# Mutating an antibody Fv against the ascorbate-specific PTS EIIA component of Weissella

A loop tyrosine is the most distinctive residue of this site on the Weissella ascorbate-specific PTS system EIIA component. Nearby lie a histidine and a hydrophobic patch rich in leucine. All structures and binding outcomes below were computed, and none was measured.

Target sequence: MLKKLLNEKTIQISDDLFDRKDWRKAITVAAQPLLEECVIKSTYVEAMIKNVEEAGPYINIGPKIALAHAKSSNDVNQVGISLLKTNSAVDLVNAEHPVTLWFVLAAPDDTSHLKLLQELTQLLMDKDLLLQLNEASTIRAIADIIESVNIK

Starting Fv: VH: QVQLVESGGGVVQPGRSLRLSCAASGFTLNLYSLHWVRQAPGKGLEWVAIIRFLWDIKYYADSVKGRFTISRDNSKNTLHLQMNSLRAEDTAIYYCARYIGIIPFFPGLGGLDVWGQGTTVTVSS VL: QSVLTQPPSVSEAPRQRVTISCSGSSSNIGGQIVNWYQQFPGKAPKLLIYYNNKRPSGVSDRFSGSKSGTSASLAISGLQSEDEAYYYCAAFDGSRFEYVFGGGTKLTVL

This is the structural model for those sequences.
């Protein structure tokens, strides 16, 4: 499931430097492939940003890794995931939470994404794969790493 | 049966160190985030520290930061709390607890489902 | 001085209903899951309510949880003498990156 949804269409590498404090732009850009494929509506992007504004940088799930997510709603048409890798770290809310890997997760209900999350967990637990993701310089290199995840 | 058992409590003088252990049975520690929570005599629960299953990321309450270290030994299925520079305010029952959540790498989407019975630490001159 | 605010005590007659309030902020209760713990004297805490309003196996349906805005509530219906305990709300705080407890509420059944 992960390699079907996270592919060359939904993976991006930033070719511009964001302002280090512009985490709202990072989430918005990370969500763009899902908007273009009609997986989500723009109100889902607004909801993800509002959640961080209100609850703090809780989406910082690991070293330089964020997983943006909002409550399931009519704003989501199907399960989707995207990844933005930024060339330089962008501070999520404050300087204690620098991020370079921006995942966006969307699900139309509370259960349809569970298998995707299990597969994503396999990737995130593998320190060597995460090091490769951080060093990758092309979208295809990132896609190859995602395709190499052994899913049981 | 899933179980946590704390040990290593005792009476110590201020400024000394103590090492608490928490033995897990019925589950594998490295698949869960684990917490220490303490309770001073006659007081409420106070969160102390977490070690997350993802990358063993550690967070501490401000009251213990720099003095306490949480760790785990996966080969012995045990959790530890190294407590240095102990103060009278550290006097409490110390519990270890297992965190379980629907999305295991989000720190805010779960709760503490299994608790040990606690071990008592008394810091007095 | 707890991050989450609870009344120190509540009391009510047997078979009646009581609610215990828990007040926080957008960084904890507002944006995160609220849990409730029950603690009898001399015993370890026990998970009573998780994920705002769900009950673990073995917890009576007389206990219910709810959350609205930055506040949460535990309701106990059909009060029994064995419900006398301390009750704690808890949540993760996304700005502190810490798990936080309320000060606790002592329930007395009159």
């Amino acid at each position: 499931m992960l390699k079907k949804l996270l592919n060359e269409k939904t993976i991006q590498i930033s070719d511009d430097l964001f302002d280090r404090k512009d985490w709202r732009k990072a989430i918005t850009v990370a969500a763009q492939p899902l908007l273009e494929e009609c997986v989500i509506k723009s109100t889902y992007v607004e909801a993800m940003i509002k959640n961080v504004e209100e609850a703090g940088p809780y989406i910082n799930i690991g070293p330089k890794i964020a997983l943006a997510h909002a409550k399931s709603s009519n704003d989501v048409n199907q399960v989707g995931i995207s990844l933005l890798k930024t060339n330089s770290a962008v501070d999520l809310v404050n300087a204690e939470h620098p991020v370079t890997l921006w995942f966006v997760l969307a699900a139309p209900d509370d259960t349809s994404h569970l298998k995707l999350l299990q597969e994503l967990t396999q990737l995130l637990m593998d320190k060597d794969l995460l090091l490769q993701l951080n060093e990758a310089s092309t979208i295809r290199a990132i896609a190859d790493i995602i395709e190499s995840v052994n899913i049981k | 049966q899933v179980q946590l058992v704390e040990s290593g409590g005792g009476v110590v003088q201020p400024g000394r160190s103590l090492r608490l252990s928490c033995a897990a049975s019925g589950f594998t520690l490295n698949l869960y985030s684990l917490h220490w929570v303490r309770q001073a005599p006659g007081k409420g629960l106070e969160w102390v520290a977490i070690i997350r299953f993802l990358w063993d990321i550690k967070y501490y309450a401000d009251s213990v930061k720099g003095r306490f270290t949480i760790s785990r030994d996966n080969s012995k299925n045990t959790l530890h709390l190294q407590m240095n520079s102990l103060r009278a305010e550290d006097t409490a029952i110390y519990y270890c607890a297992r965190y379980i959540g629907i999305i295991p790498f989000f720190p805010g989407l779960g709760g503490l489902d299994v608790w040990g019975q606690g071990t008592t630490v008394t810091v007095s001159s | 001085q707890s991050v989450l605010t609870q009344p120190p005590s509540v009391s009510e007659a047997p078979r009646q209903r009581v609610t215990i309030s828990c007040s926080g902020s957008s960084s904890n209760i507002g944006g995160q899951i609220v849990n409730w713990y029950q603690q009898f004297p001399g015993k370890a805490p026990k998970l009573l309510i998780y994920y705002n309003n769900k009950r673990p196996s073995g917890v009576s349906d007389r206990f219910s949880g709810s959350k609205s805005g930055t506040s949460a509530s535990l309701a106990i219906s059909g009060l029994q003498s064995e419900d006398e305990a301390y009750y704690y709300c808890a949540a993760f705080d996304g700005s502190r990156f810490e798990y936080v407890f309320g000060g606790g509420t002592k329930l007395t059944v009159l």

Numbering runs sequentially along each chain. Antibody residues are marked VH or VL, and unmarked residues, such as that tyrosine, Tyr58, are the target's. Each variant was built on and compared with the baseline, the best design up to that point.

## 1. VH F106Q + VL S27F + VL F97K

VH Phe106 packed against Ile61, Leu67 and His69, and VL Phe97 against Pro57, Tyr58 and His97. VL Ser27 touched Ala55 and shared a backbone hydrogen bond with Glu54. The variant was predicted to bind far worse, with no reliable pose. Losing two aromatic rings to polar side chains was a plausible cause, although no mutation was isolated.

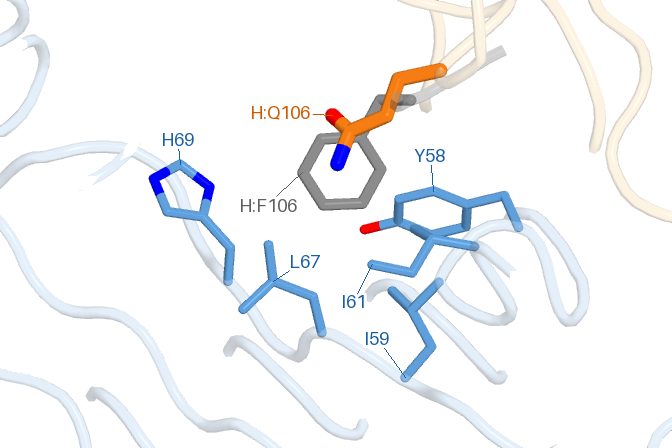
VH F106Q, laid onto the earlier pose near Tyr58, Ile61, Leu67 and His69, with the old side chain gray, the new one orange and target residues blue. These views use one predicted model apiece and draw its polar contacts as dashes; the discussion ignores those that don't recur across predictions.

## 2. VH L54D

VH Leu54, in CDR-H2, rested on the helical residues Leu124 and Met125. Upon mutation, the complex was predicted to form far less readily, and could not be modelled with confidence. Burying a carboxylate against this nonpolar surface probably cost too much.

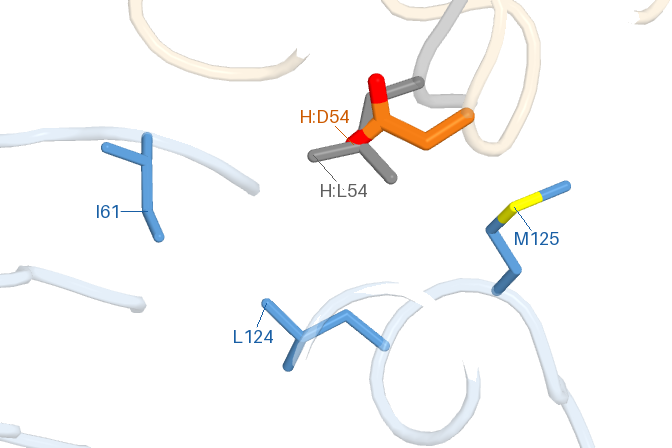
VH L54D beside Ile61, Leu124 and Met125.

## 3. VL G94W

VL Gly94, in CDR-L3, grazed the stretch from Ala55 to Tyr58. With tryptophan, the binder's computed hold was far weaker. No dependable pose emerged; the indole may have lacked room, or the loop may have needed glycine's flexibility.

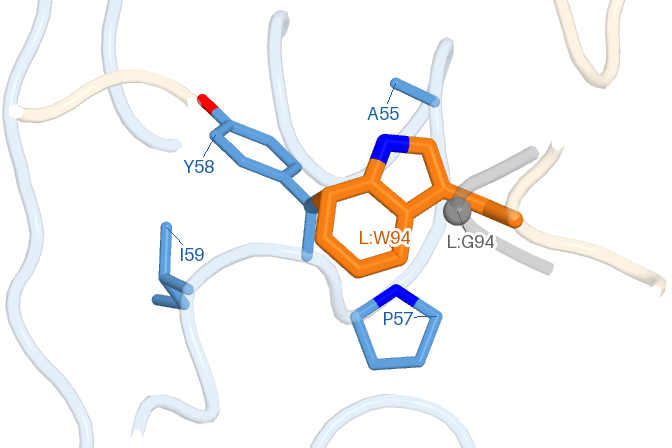
VL G94W near Ala55, Pro57, Tyr58 and Ile59.

## 4. VH F105W

VH Phe105, in CDR-H3, lay against Ile61, Leu67, Leu117, Leu120, Thr121 and Leu124. The variant was predicted to be about as good a binder as the baseline, which was retained. Tryptophan kept most of the packing and hydrogen-bonded to Thr121, but lost Leu120, while VH Trp55 lost its bond to the Leu124 backbone. These changes may have cancelled.

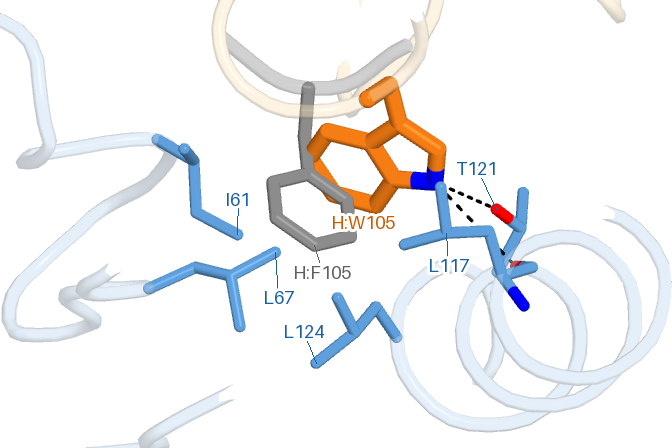
VH F105W among Ile61, Leu67, Leu117, Thr121 and Leu124, with the old binder laid onto the new pose.

## 5. VL S95R

VL Ser95, in CDR-L3, only brushed Ala55, Gly56 and Pro57. Carrying arginine, the binder formed a stronger predicted interaction and became the baseline. The new residue packed against Gly56 and hydrogen-bonded to the Glu53 backbone. Its length probably let it reach a carbonyl at the helix end that serine could not.

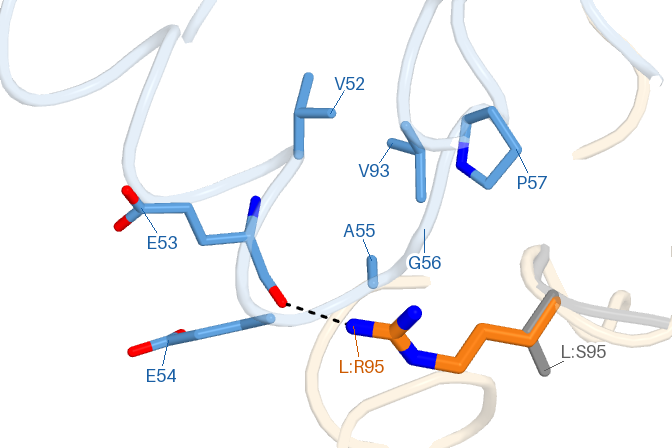
VL S95R beside Glu53, Glu54, Ala55, Gly56 and Pro57.

## 6. VH I57L + VH F105L + VL Q32F

VH Ile57 touched Pro63, VL Gln32 touched Tyr58, and VH Phe105 now contacted Ile61, Leu67 and Thr121. The variant was predicted to bind better, and all three mutations were carried forward. VH Leu57 added Gly62, VL Phe32 added Ala55, and VH Leu105 shifted onto Leu120, Thr121 and Leu124. Improved nonpolar fit may have outweighed the packing lost by VL Ser26 and VL Arg95, but individual contributions were unresolved.

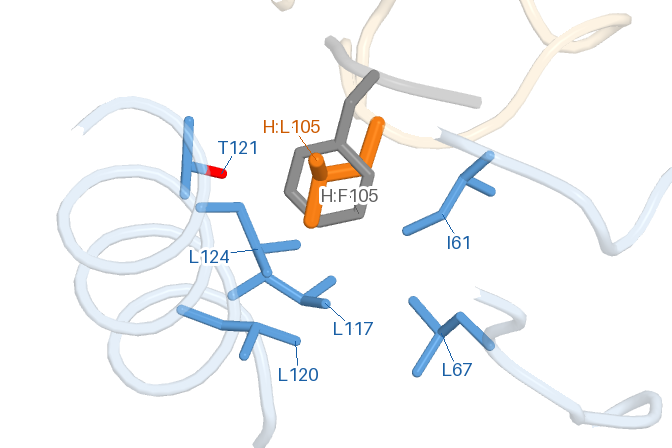
VH F105L among Ile61, Leu67, Leu117, Leu120, Thr121 and Leu124.

## 7. VL G31N

VL Gly31, in CDR-L1, had no consistent target contact. Upon mutation, the modelled complex formed about as readily, so glycine stayed. Asparagine reached Ala55, a small contact that apparently added little.

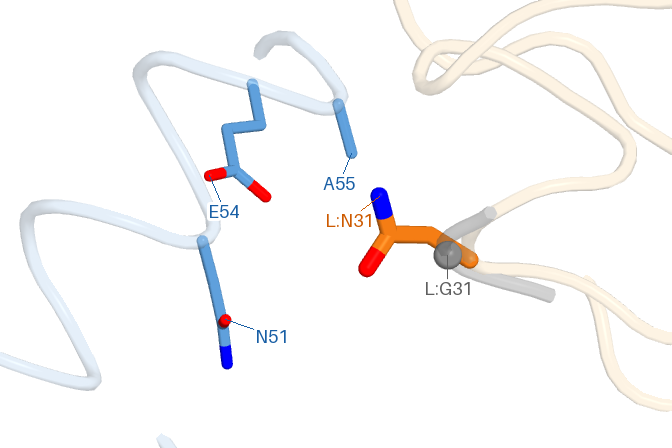
VL G31N near Asn51, Glu54 and Ala55.

## 8. VH R52I + VH F53I + VL S27D

VH Arg52 hydrogen-bonded to the Ile61 backbone, VH Phe53 packed against Thr121 and Met125, and VL Ser27 touched Ala55. The variant's predicted hold was far weaker, and its position on the target was uncertain. Isoleucine's side chain cannot supply arginine's hydrogen bond, and the aspartate may have been repelled by Glu54. The smaller side chain at VH 53 could also have contributed.

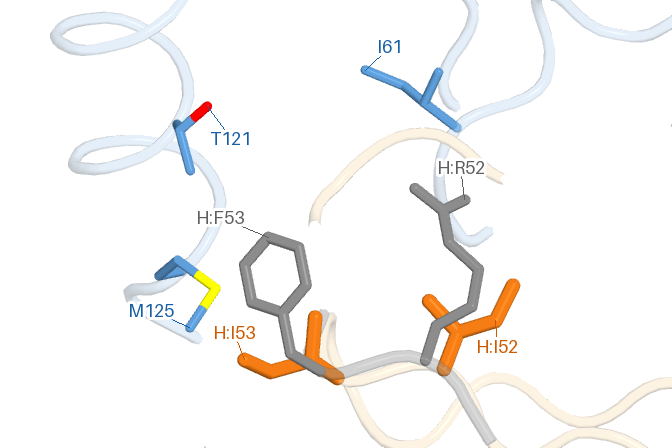
VH R52I + VH F53I near Ile61, Thr121 and Met125.

## 9. VH G101S

VH Gly101, in CDR-H3, made no lasting contact with the target. The variant was a better predicted binder and became the baseline. Serine also stayed clear of the target, and VH Leu105 lost Thr121, so the contacts did not explain the gain. Stiffening of the loop was one possibility.

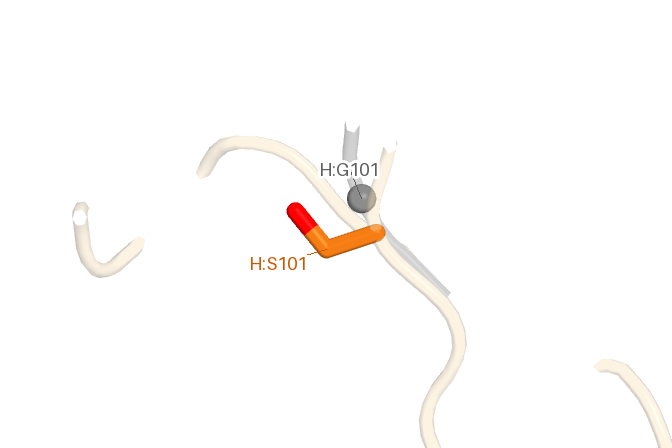
VH G101S, with no target residue close enough to be drawn.

## 10. VH W55G + VL F97L

VH Trp55, in CDR-H2, covered Pro63, Leu124, Lys127 and Leu130 and hydrogen-bonded to the Leu124 backbone. VL Phe97 contacted Pro57, Tyr58, Asn60 and His97. Carrying both mutations, the binder formed a weaker computed interaction and was set aside. VL Leu97 lost only Asn60, whereas VH Gly55 scarcely reached Pro63. The VH Arg52 bond and some CDR-H3 packing also disappeared, and new contacts from VH Leu54 and VH Tyr59 apparently did not compensate.

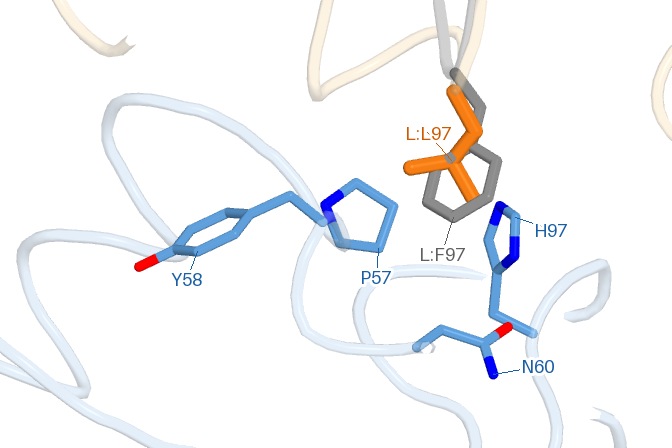
VL F97L beside Pro57, Tyr58, Asn60 and His97.

## 11. VH W55T

Here VH Trp55, with the same contacts, was replaced alone. The variant was predicted to bind worse and was not kept. Threonine reached only Gly62 and Pro63. The hydrogen bonds of VH Arg52 and VL Ser26 were lost, as was the packing of VH Phe53 on Met125. Together with the glycine result, this suggested that the large indole braced CDR-H2 against the target.

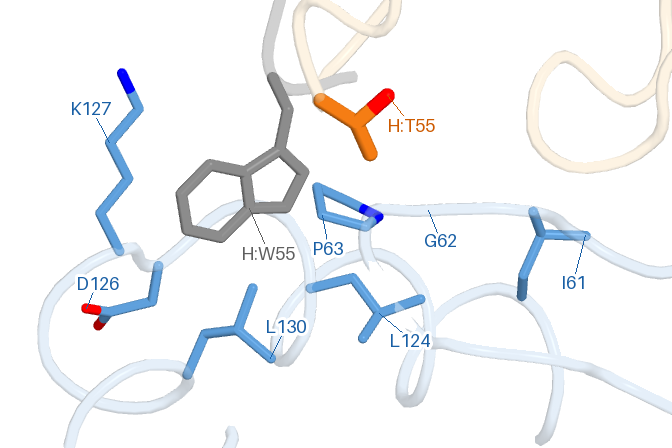
VH W55T near Gly62, Pro63, Leu124, Lys127 and Leu130.

## 12. VH F53L + VH F106N

VH Phe53 touched Met125, and VH Phe106 packed against Leu67, His69 and Leu117. Upon these mutations, the complex was predicted to form less readily, so the baseline stood. VH Leu53 kept Met125 and VH Leu105 regained Thr121, but VH Asn106 made no stable contact and the VH Arg52 bond vanished. The loss of packing at VH 106 was the likelier cause, though it was not tested alone.

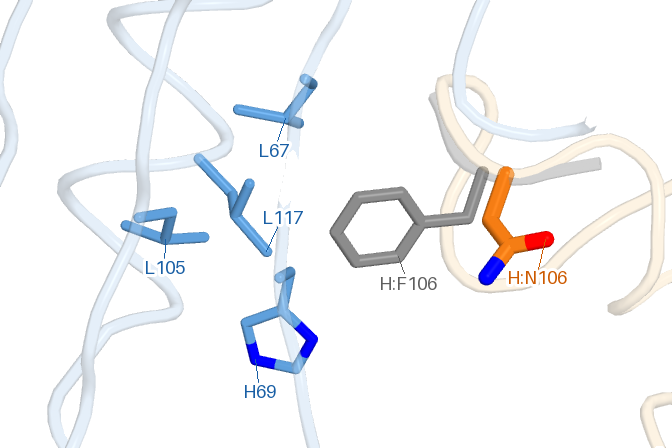
VH F106N near Leu67, His69, Leu105 and Leu117 of the target.

## 13. VH F106L + VH G108Y

VH Phe106 again lay against Leu67, His69 and Leu117, while VH Gly108 had no regular contact. The variant's modelled hold was stronger, and both mutations were adopted. VH Leu106 only skimmed Ile61, Leu67 and His69, but VH Tyr108 packed against Tyr58 and hydrogen-bonded to His69. VL Phe92 also gained contact with Tyr58. The added aromatic packing may have more than replaced the lost ring, although the two mutations were not separated.

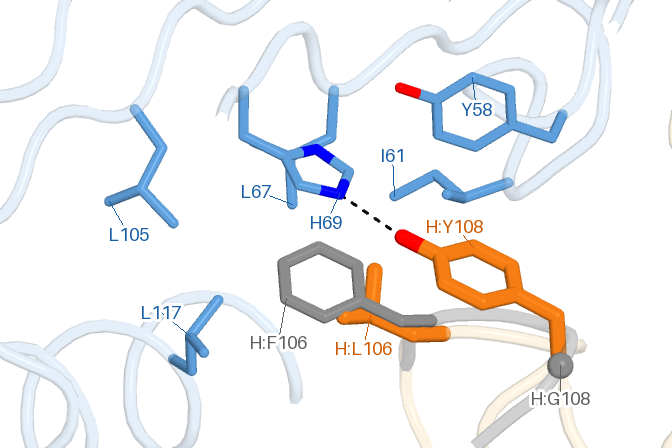
VH F106L + VH G108Y near Tyr58, Ile61, Leu67, His69 and Leu117.

## 14. VL P56A

VL Pro56, in CDR-L2, did not engage the target. The variant was computed to be about as good a binder as the baseline, and proline remained. Alanine likewise made no steady contact, as expected outside the interface.

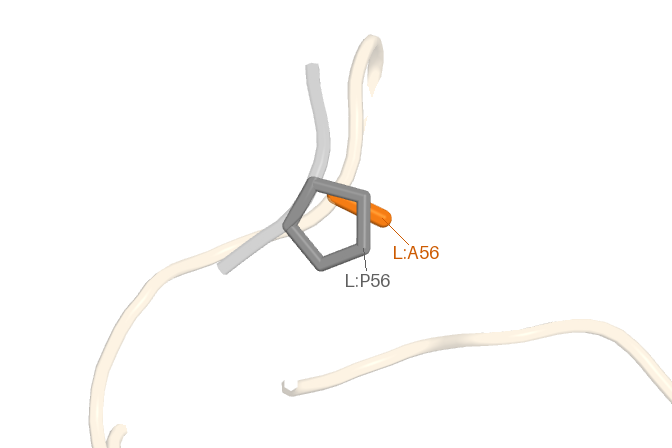
VL P56A, with no target residue near enough to be shown.

## 15. VL S26V

VL Ser26, in CDR-L1, hydrogen-bonded to the Glu54 backbone. Carrying valine, the binder formed a predicted interaction that roughly matched the baseline's, so serine was kept. Valine packed against Glu54 instead, suggesting that this bond was replaceable.

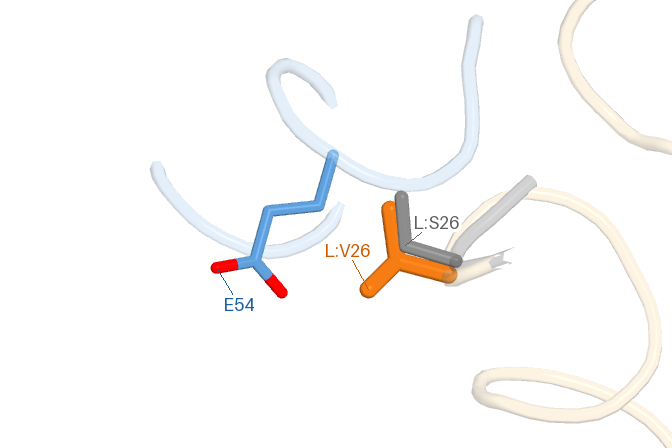
VL S26V beside Glu54.

## What the target wants from a binder

The best design was variant 13, carrying VH I57L + G101S + F105L + F106L + G108Y and VL Q32F + S95R. It had a confidently modelled interface and was predicted to bind far better than the starting Fv.

Final Fv: VH: QVQLVESGGGVVQPGRSLRLSCAASGFTLNLYSLHWVRQAPGKGLEWVAIIRFLWDLKYYADSVKGRFTISRDNSKNTLHLQMNSLRAEDTAIYYCARYISIIPLLPYLGGLDVWGQGTTVTVSS VL: QSVLTQPPSVSEAPRQRVTISCSGSSSNIGGFIVNWYQQFPGKAPKLLIYYNNKRPSGVSDRFSGSKSGTSASLAISGLQSEDEAYYYCAAFDGRRFEYVFGGGTKLTVL

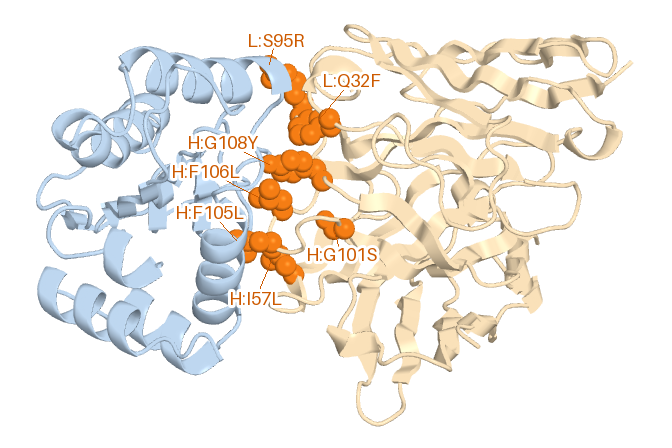
The final complex, with the target pale blue, the binder pale orange and side chains differing from the start as orange spheres.

The predictions favored nonpolar cover for the hydrophobic patch: VH Leu54 on Met125, VH Ile103 on Leu117, VH Leu105 on Ile61 and Leu120, and VH Leu57 on Gly62 and Pro63. VH 55 appeared to need a large ring, whereas VH 105 accepted leucine, phenylalanine or tryptophan. Around Tyr58, they favored the aromatic set of VH Tyr108 (also bonded to His69), VL Phe32, VL Phe92 and VL Phe97.

They also favored hydrogen bonds to the target backbone, from VH Arg52 to Ile61, VH Trp55 to Leu124 and VL Arg95 to Glu53, along with serine at VH 101 for reasons that remained unclear. They disfavored aspartate at VH 54, tryptophan at VL 94 and small residues at VH 55. On the weaker evidence of combined mutations, polar residues at VH 106 or VL 97 and removal of VH Arg52 were also best avoided.